The target is a bacterial protein annotated as peroxisomal trans-2-enoyl-CoA reductase, or possibly one domain of it: MLALDMLQPENIKDTLHAYQMDKRCNVKRVMAEAVRWGARGARINSISPGIIVTPLALDEFNGPRGDFYKNMFAKCPAGRRGTADEIANVAELLMSDRGAFITGTDFLVDGGTTASYFYGPLKP

The starting binder has 66 residues: FEEFLASLKKALVIMDEMRREDEKEAEVEFESEDGYKIRVRKDDEEDVIEFYRKTGKRATLLIIHL

Modelled complex:
Amino acid sequence: MLALDMLQPENIKDTLHAYQMDKRCNVKRVMAEAVRWGARGARINSISPGIIVTPLALDEFNGPRGDFYKNMFAKCPAGRRGTADEIANVAELLMSDRGAFITGTDFLVDGGTTASYFYGPLKP
Amino acid sequence: FEEFLASLKKALVIMDEMRREDEKEAEVEFESEDGYKIRVRKDDEEDVIEFYRKTGKRATLLIIHL
């Protein structure tokens, strides 16, 4: 039985923790899939992006959680949001022949936000 | 690179629209001129962009976890 009360808006810290834990689980998921795909001569990888400049991100910065997001990227090592270009650089490497020996890995491309959450200023 | 970036930007706009409309479950597919199949998928567990390409006998999948 799912405990849906953990999804309430007032549990923002629990939601952030669940998000961070889910990102760590993605590493194991992609490893497992890489074995299955590799048996058929195929590669699978993932990217876990951080805060990227998008129209949605701008709406959230102006919304009720705006100060939360501004605090997040201010406390990450990069100190800024990323761009679609920066994600695309990694994505193209992983999808191209230059990435032929890369499979089963998650590329964390977040300016250090996850690191700051577990070992830095964003730690709960 | 330019086609990858254009496809990624299009997928990000599509995801923004899904989120703005509070859709609980949505999926959109499109294909780039380079033959990448892109799937923008949202459900109650994850929001993802998937890039898939198969050339002959080699296939590659990339999942971007938003």

At the site, the binder's fourth strand pairs with the target strand running from Arg43 to Ile47. The binder's helix lies along the target helix bearing Ala84, Ala88, Ala91, Glu92 and Met95, and reaches toward target Thr54 and Leu56. Everything we will see is computed, structures and outcomes alike, with no binding measured.

Our first trial makes S7A and V48T, at binder positions with no lasting hold on the target. What this does to predicted binding is essentially nothing. Neither replacement finds a partner.

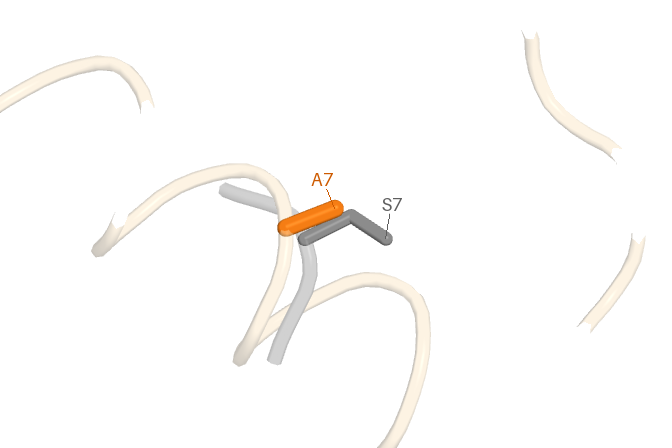
S7A has no target residue near enough to draw; close-ups show old side chains in gray, new ones in orange and target residues in blue. These views use one predicted model apiece and draw its polar contacts as dashes; the text goes by what most predictions agree on, which may be fewer bonds.

Next come F1M, R41P and Y52F. Phe1 touches target Ala88, Asn89 and Glu92, Tyr52 touches target Trp37, and Arg41 has no partner. Predicted binding drops sharply. The variant cannot be placed reliably on the target; perhaps proline disrupts the binder's second strand, though nothing isolates it.

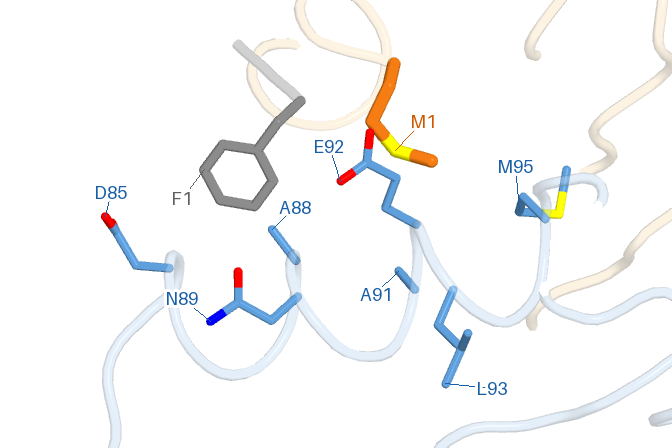
F1M, laid onto the earlier design's pose, near target Ala88, Asn89 and Glu92.

L61Q and I63R alter two strand-pairing residues, with Leu61 also touching target Trp37 and Ile44. Against the running best, still the starting design, the variant ties on predicted affinity. Arg63 gains a salt bridge to target Glu33, while the backbone hydrogen bonds persist, which may matter more.

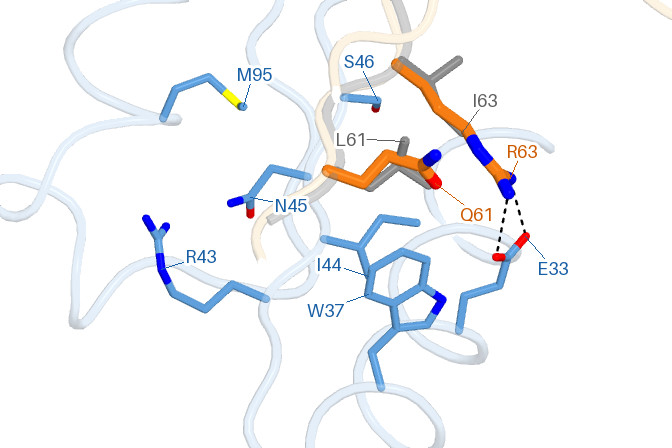
L61Q and I63R with target Glu33, Trp37 and Ile44.

Now we try L12Y and V13L, where Leu12 touches target Thr54 and Val13 has no partner. Predicted binding improves, and both mutations are carried forward. Tyr12 adds target Ile52 and Leu13 reaches target Pro55, so the larger side chains probably cover more nonpolar surface.

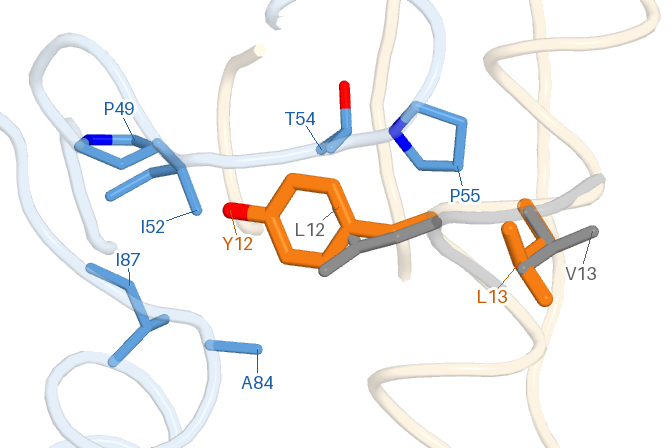
L12Y and V13L with target Ile52, Thr54 and Pro55.

F1Y changes the ring lying against target Ala88, Asn89 and Glu92, and L66R a residue that grazes target Pro49. Modelled binding drops. Tyr1 adds hydrogen bonds to target Asn89 and the Asp85 backbone, and Arg66 brushes target Thr54. These contacts leave the loss unexplained.

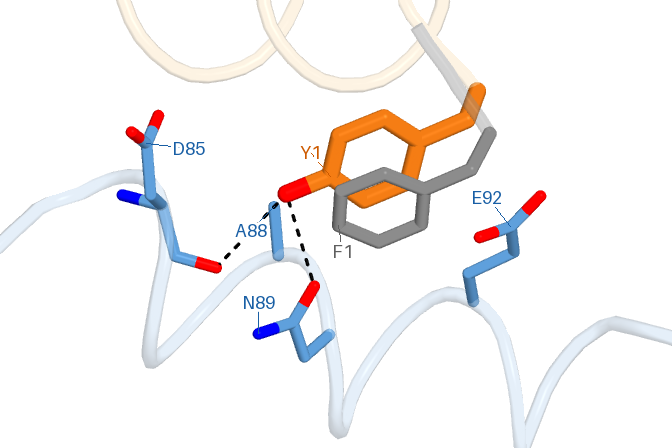
F1Y with target Asp85, Ala88, Asn89 and Glu92.

Consider K9I, L61Q and L62Y. Lys9 forms a salt bridge with target Asp85, Leu61 touches target Trp37 and Ile44, and Leu62 nestles among target residues including Ile47, Ala91 and Met95. The variant loses heavily on predicted affinity. The bridge goes, Tyr62 loses target Asn45 and Ser46, and binder Phe4 leaves target Glu92 and Met95. Since L61Q was tolerated earlier, crowding by tyrosine or the change at position 9 seems likelier.

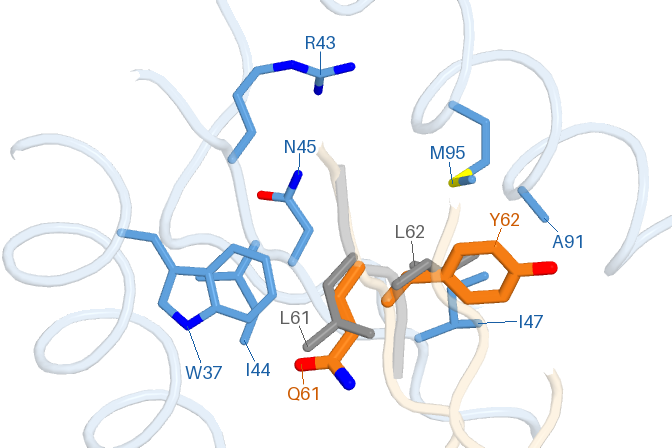
L62Y and L61Q with target Trp37, Ile44, Ile47, Ala91 and Met95.

K10R and E33K change binder residues that make no regular contact. The expected effect on binding is essentially nothing. Their replacements also stay clear, so even a charge reversal seems tolerable here.

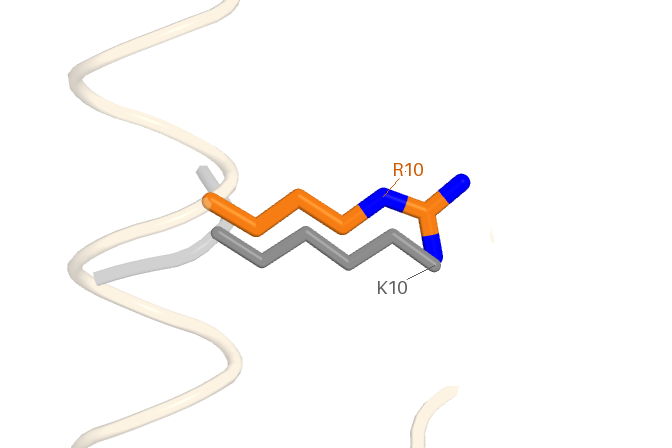
K10R, with no target residue within drawing range.

With Y52F and L66Q, we revisit the binder's contact with target Trp37 and its glancing one with Pro49. Predicted binding stays level. Both contacts survive, suggesting that the tyrosine hydroxyl is dispensable and was not behind the second trial's loss.

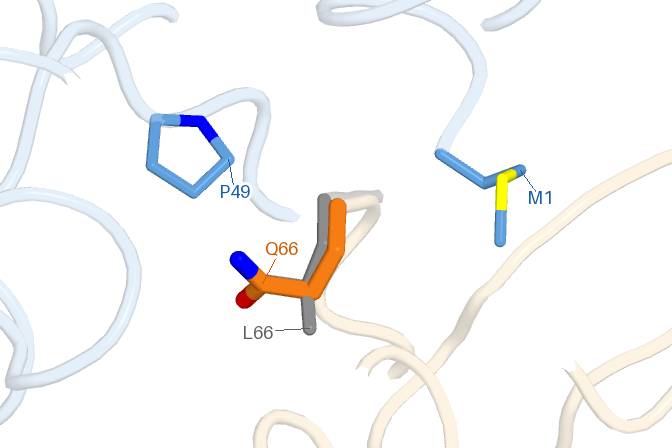
L66Q with target Met1 and Pro49.

The next trial combines F4L, R41S and L61I. Phe4 lies against target Ala88, Ala91, Glu92 and Met95, Leu61 against target Trp37 and Ile44, and Arg41 has no partner. The variant wins on predicted affinity and becomes the running best. Leu4 keeps most of the ring's contacts, Ile61 keeps its predecessor's, and Ser41 makes none. Isoleucine's preference for strands may help, but we cannot divide the credit.

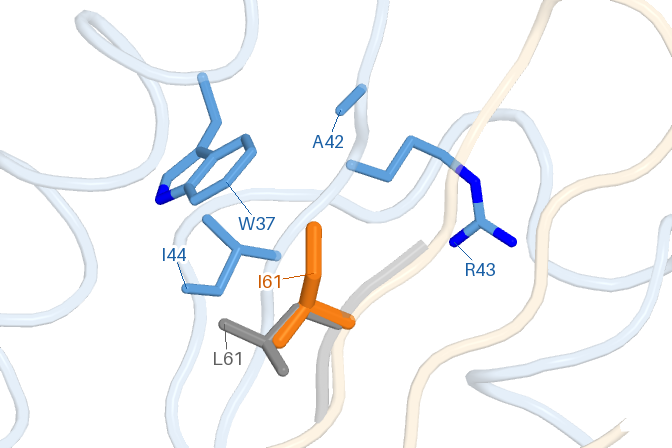
L61I with target Trp37, Arg43 and Ile44.

Y12F and I63V trim residues touching target Ile52 and Thr54, and target Ser46, respectively. Predicted binding is essentially unchanged. Phe12 keeps both partners, so the hydroxyl looks unnecessary, and Val63 loses Ser46 but preserves the strand pairing. Binder Lys9's salt bridge also disappears, without evident cost.

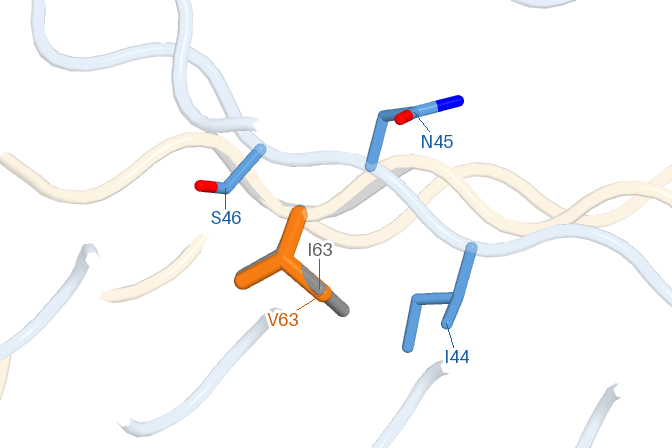
I63V with target Ile44, Asn45 and Ser46.

Now take L4W, Y36I and H65L. Leu4 touches target Ala88, Ala91 and Glu92, Tyr36 touches target Met95, and His65 touches target Asn26 while pairing with Ile47. Computed binding drops. Leu65 gains contacts, but Trp4 trades Ala88 for Met95, and binder Ile36 and Phe51 both lack their Met95 contact. Disturbed packing around that methionine is a plausible cause.

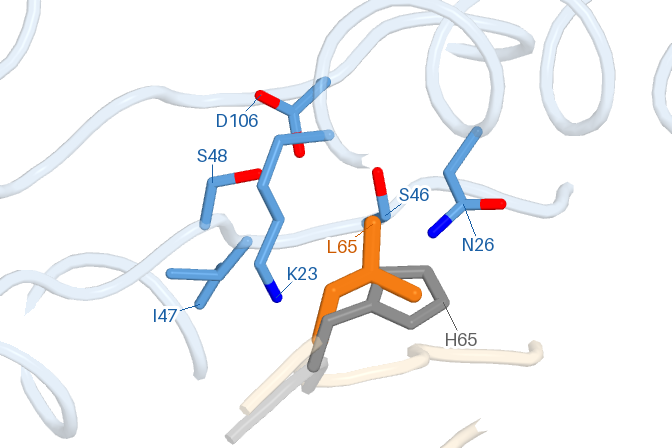
H65L with target Lys23, Asn26, Ser46 and Ile47.

E2S and M18L replace two residues with no consistent target partner. The variant wins on predicted affinity, and we keep both. Ser2 hydrogen-bonds to target Glu92, binder Phe1 leaves the target, and Leu18 makes no contact. Swapping an acid for a hydrogen-bond donor near Glu92 plausibly helps, although M18L may contribute.

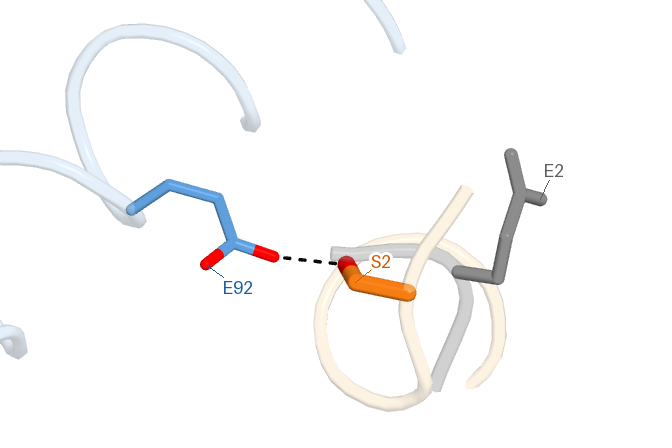
E2S with target Glu92.

S2K changes that hydrogen-bonding serine, and R58T a residue skimming target Gly41. The predicted effect is to reduce binding. Thr58 still skims Gly41, but Lys2 finds no partner and binder Phe1 returns to the target. Positive charge apparently cannot substitute for serine's short hydrogen bond.

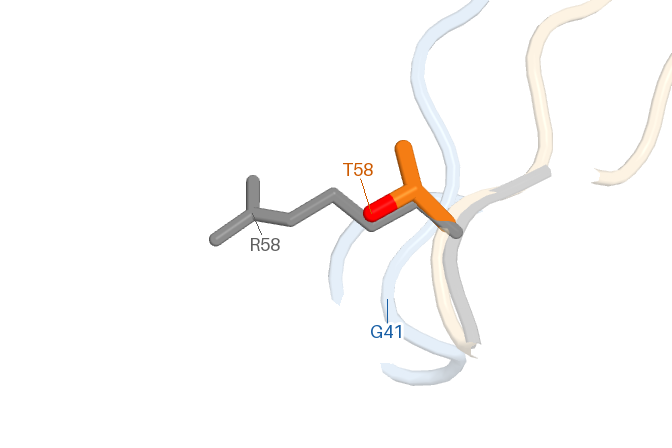
R58T with target Gly41.

D22G and K42R involve binder residues that do not engage the target. Predicted binding stays level. Neither gains a contact, and binder Arg20 loses its salt bridge to target Asp59, which therefore seems expendable.

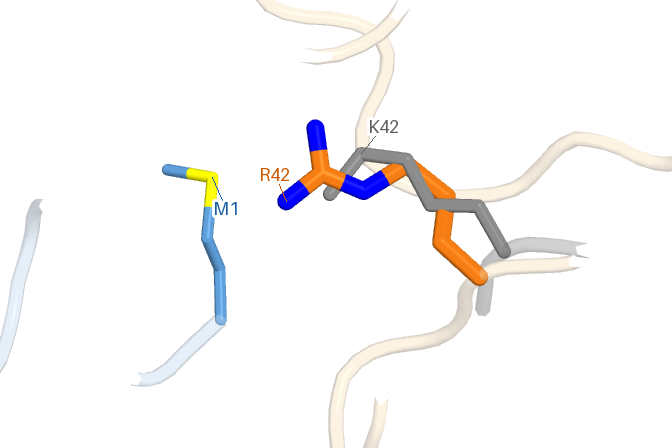
K42R with target Met1.

Then come S2E, K9R and K57P. Ser2 bonds to target Glu92, Lys9 bridges to target Asp85, and Lys57 has no partner. The variant loses by a wide margin on predicted affinity. Arg9 keeps the bridge, but Glu2 loses the hydrogen bond. Since earlier designs managed with Glu2, proline may also strain the loop before the pairing strand.

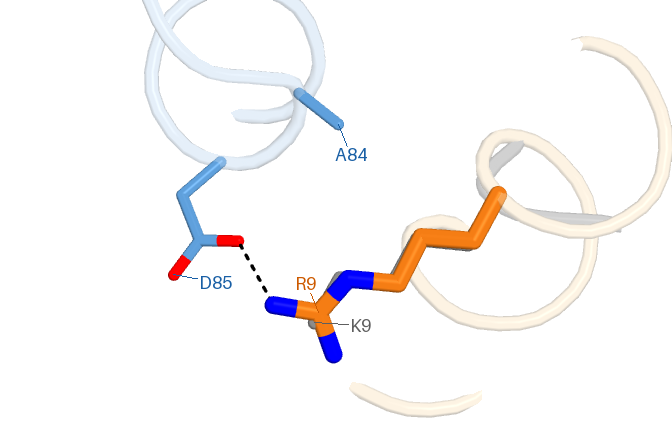
K9R with target Ala84 and Asp85.

L13I and R19W alter the binder's contacts with target Pro55 and Leu56, respectively. They do essentially nothing to modelled binding. Ile13 loses Pro55, while Trp19 keeps Leu56 and adds target Met1, so the changes may cancel or each matter little.

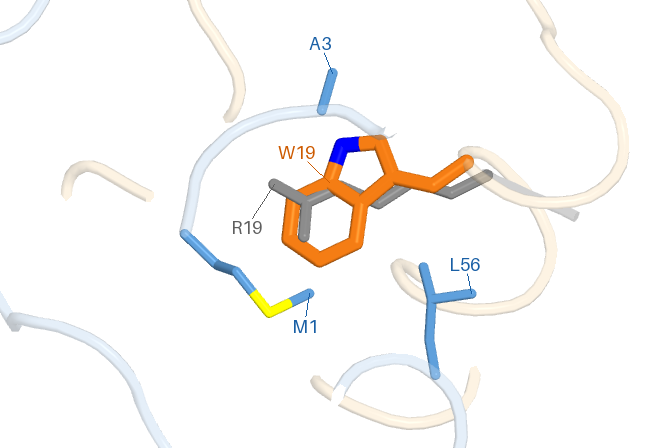
R19W with target Met1, Ala3 and Leu56.

F30Y, E31D and E33K fall in the binder's first strand and a nearby loop, where none holds the target. Expected binding stays level. The replacements remain uninvolved, which probably explains the tie.

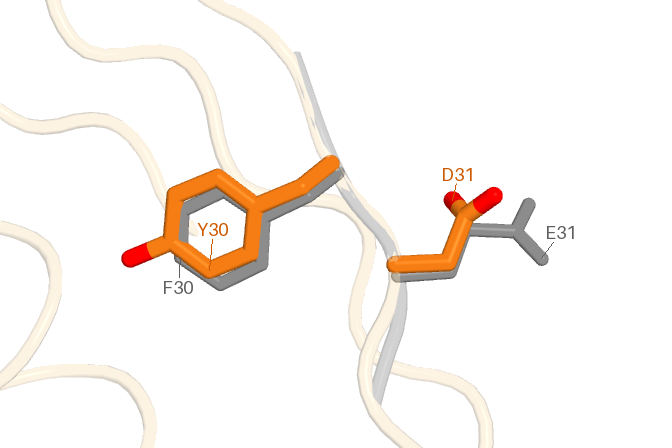
F30Y and E31D, with no target residue close enough to show.

L4D and K9I replace the leucine resting on target Ala88, Ala91, Glu92 and Met95, and the lysine bridging to target Asp85. The variant loses on predicted affinity. Asp4 puts negative charge near Glu92, Ile9 only grazes target Ala84, and both the bridge and binder Ser2's hydrogen bond vanish. Repulsion and lost nonpolar packing are likely reasons.

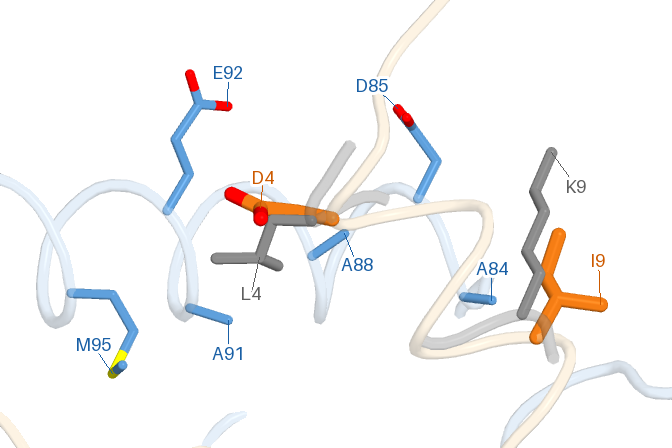
L4D and K9I with target Ala84, Asp85, Ala88, Ala91, Glu92 and Met95.

The best design overall carries E2S, F4L, L12Y, V13L, M18L, R41S and L61I, and is confidently modelled on the target, with far better predicted binding than the start: FSELLASLKKAYLIMDELRREDEKEAEVEFESEDGYKIRVSKDDEEDVIEFYRKTGKRATILIIHL

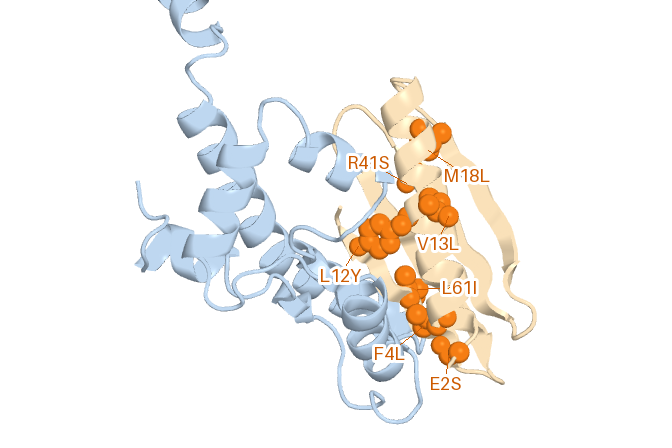
The final complex, with the target pale blue, the binder pale orange and side chains that differ from the start as orange spheres.

So what does this target want? The predictions favor a strand, binder positions 59 to 65, that pairs through its backbone with target Arg43, Asn45 and Ile47. Positions 61 and 63 accept varied side chains, whereas 62, facing target Ile47, Ala91 and Met95, is best left as leucine. Binder Tyr36 and Phe51 complete the nonpolar cover over Met95.

Along the binder's helix, the predictions favor leucines at 4, 5 and 8 against the target's alanine-rich face, and an aromatic ring at 12 against target Ile52 and Thr54. They also favor serine at 2 to bond with target Glu92, and lysine at 9 near target Asp85.

They argue against acids near target Glu92, bulkier residues at binder positions 4 and 62, isoleucine at 9, and proline at 41 or 57, though each of these was tried only alongside other mutations.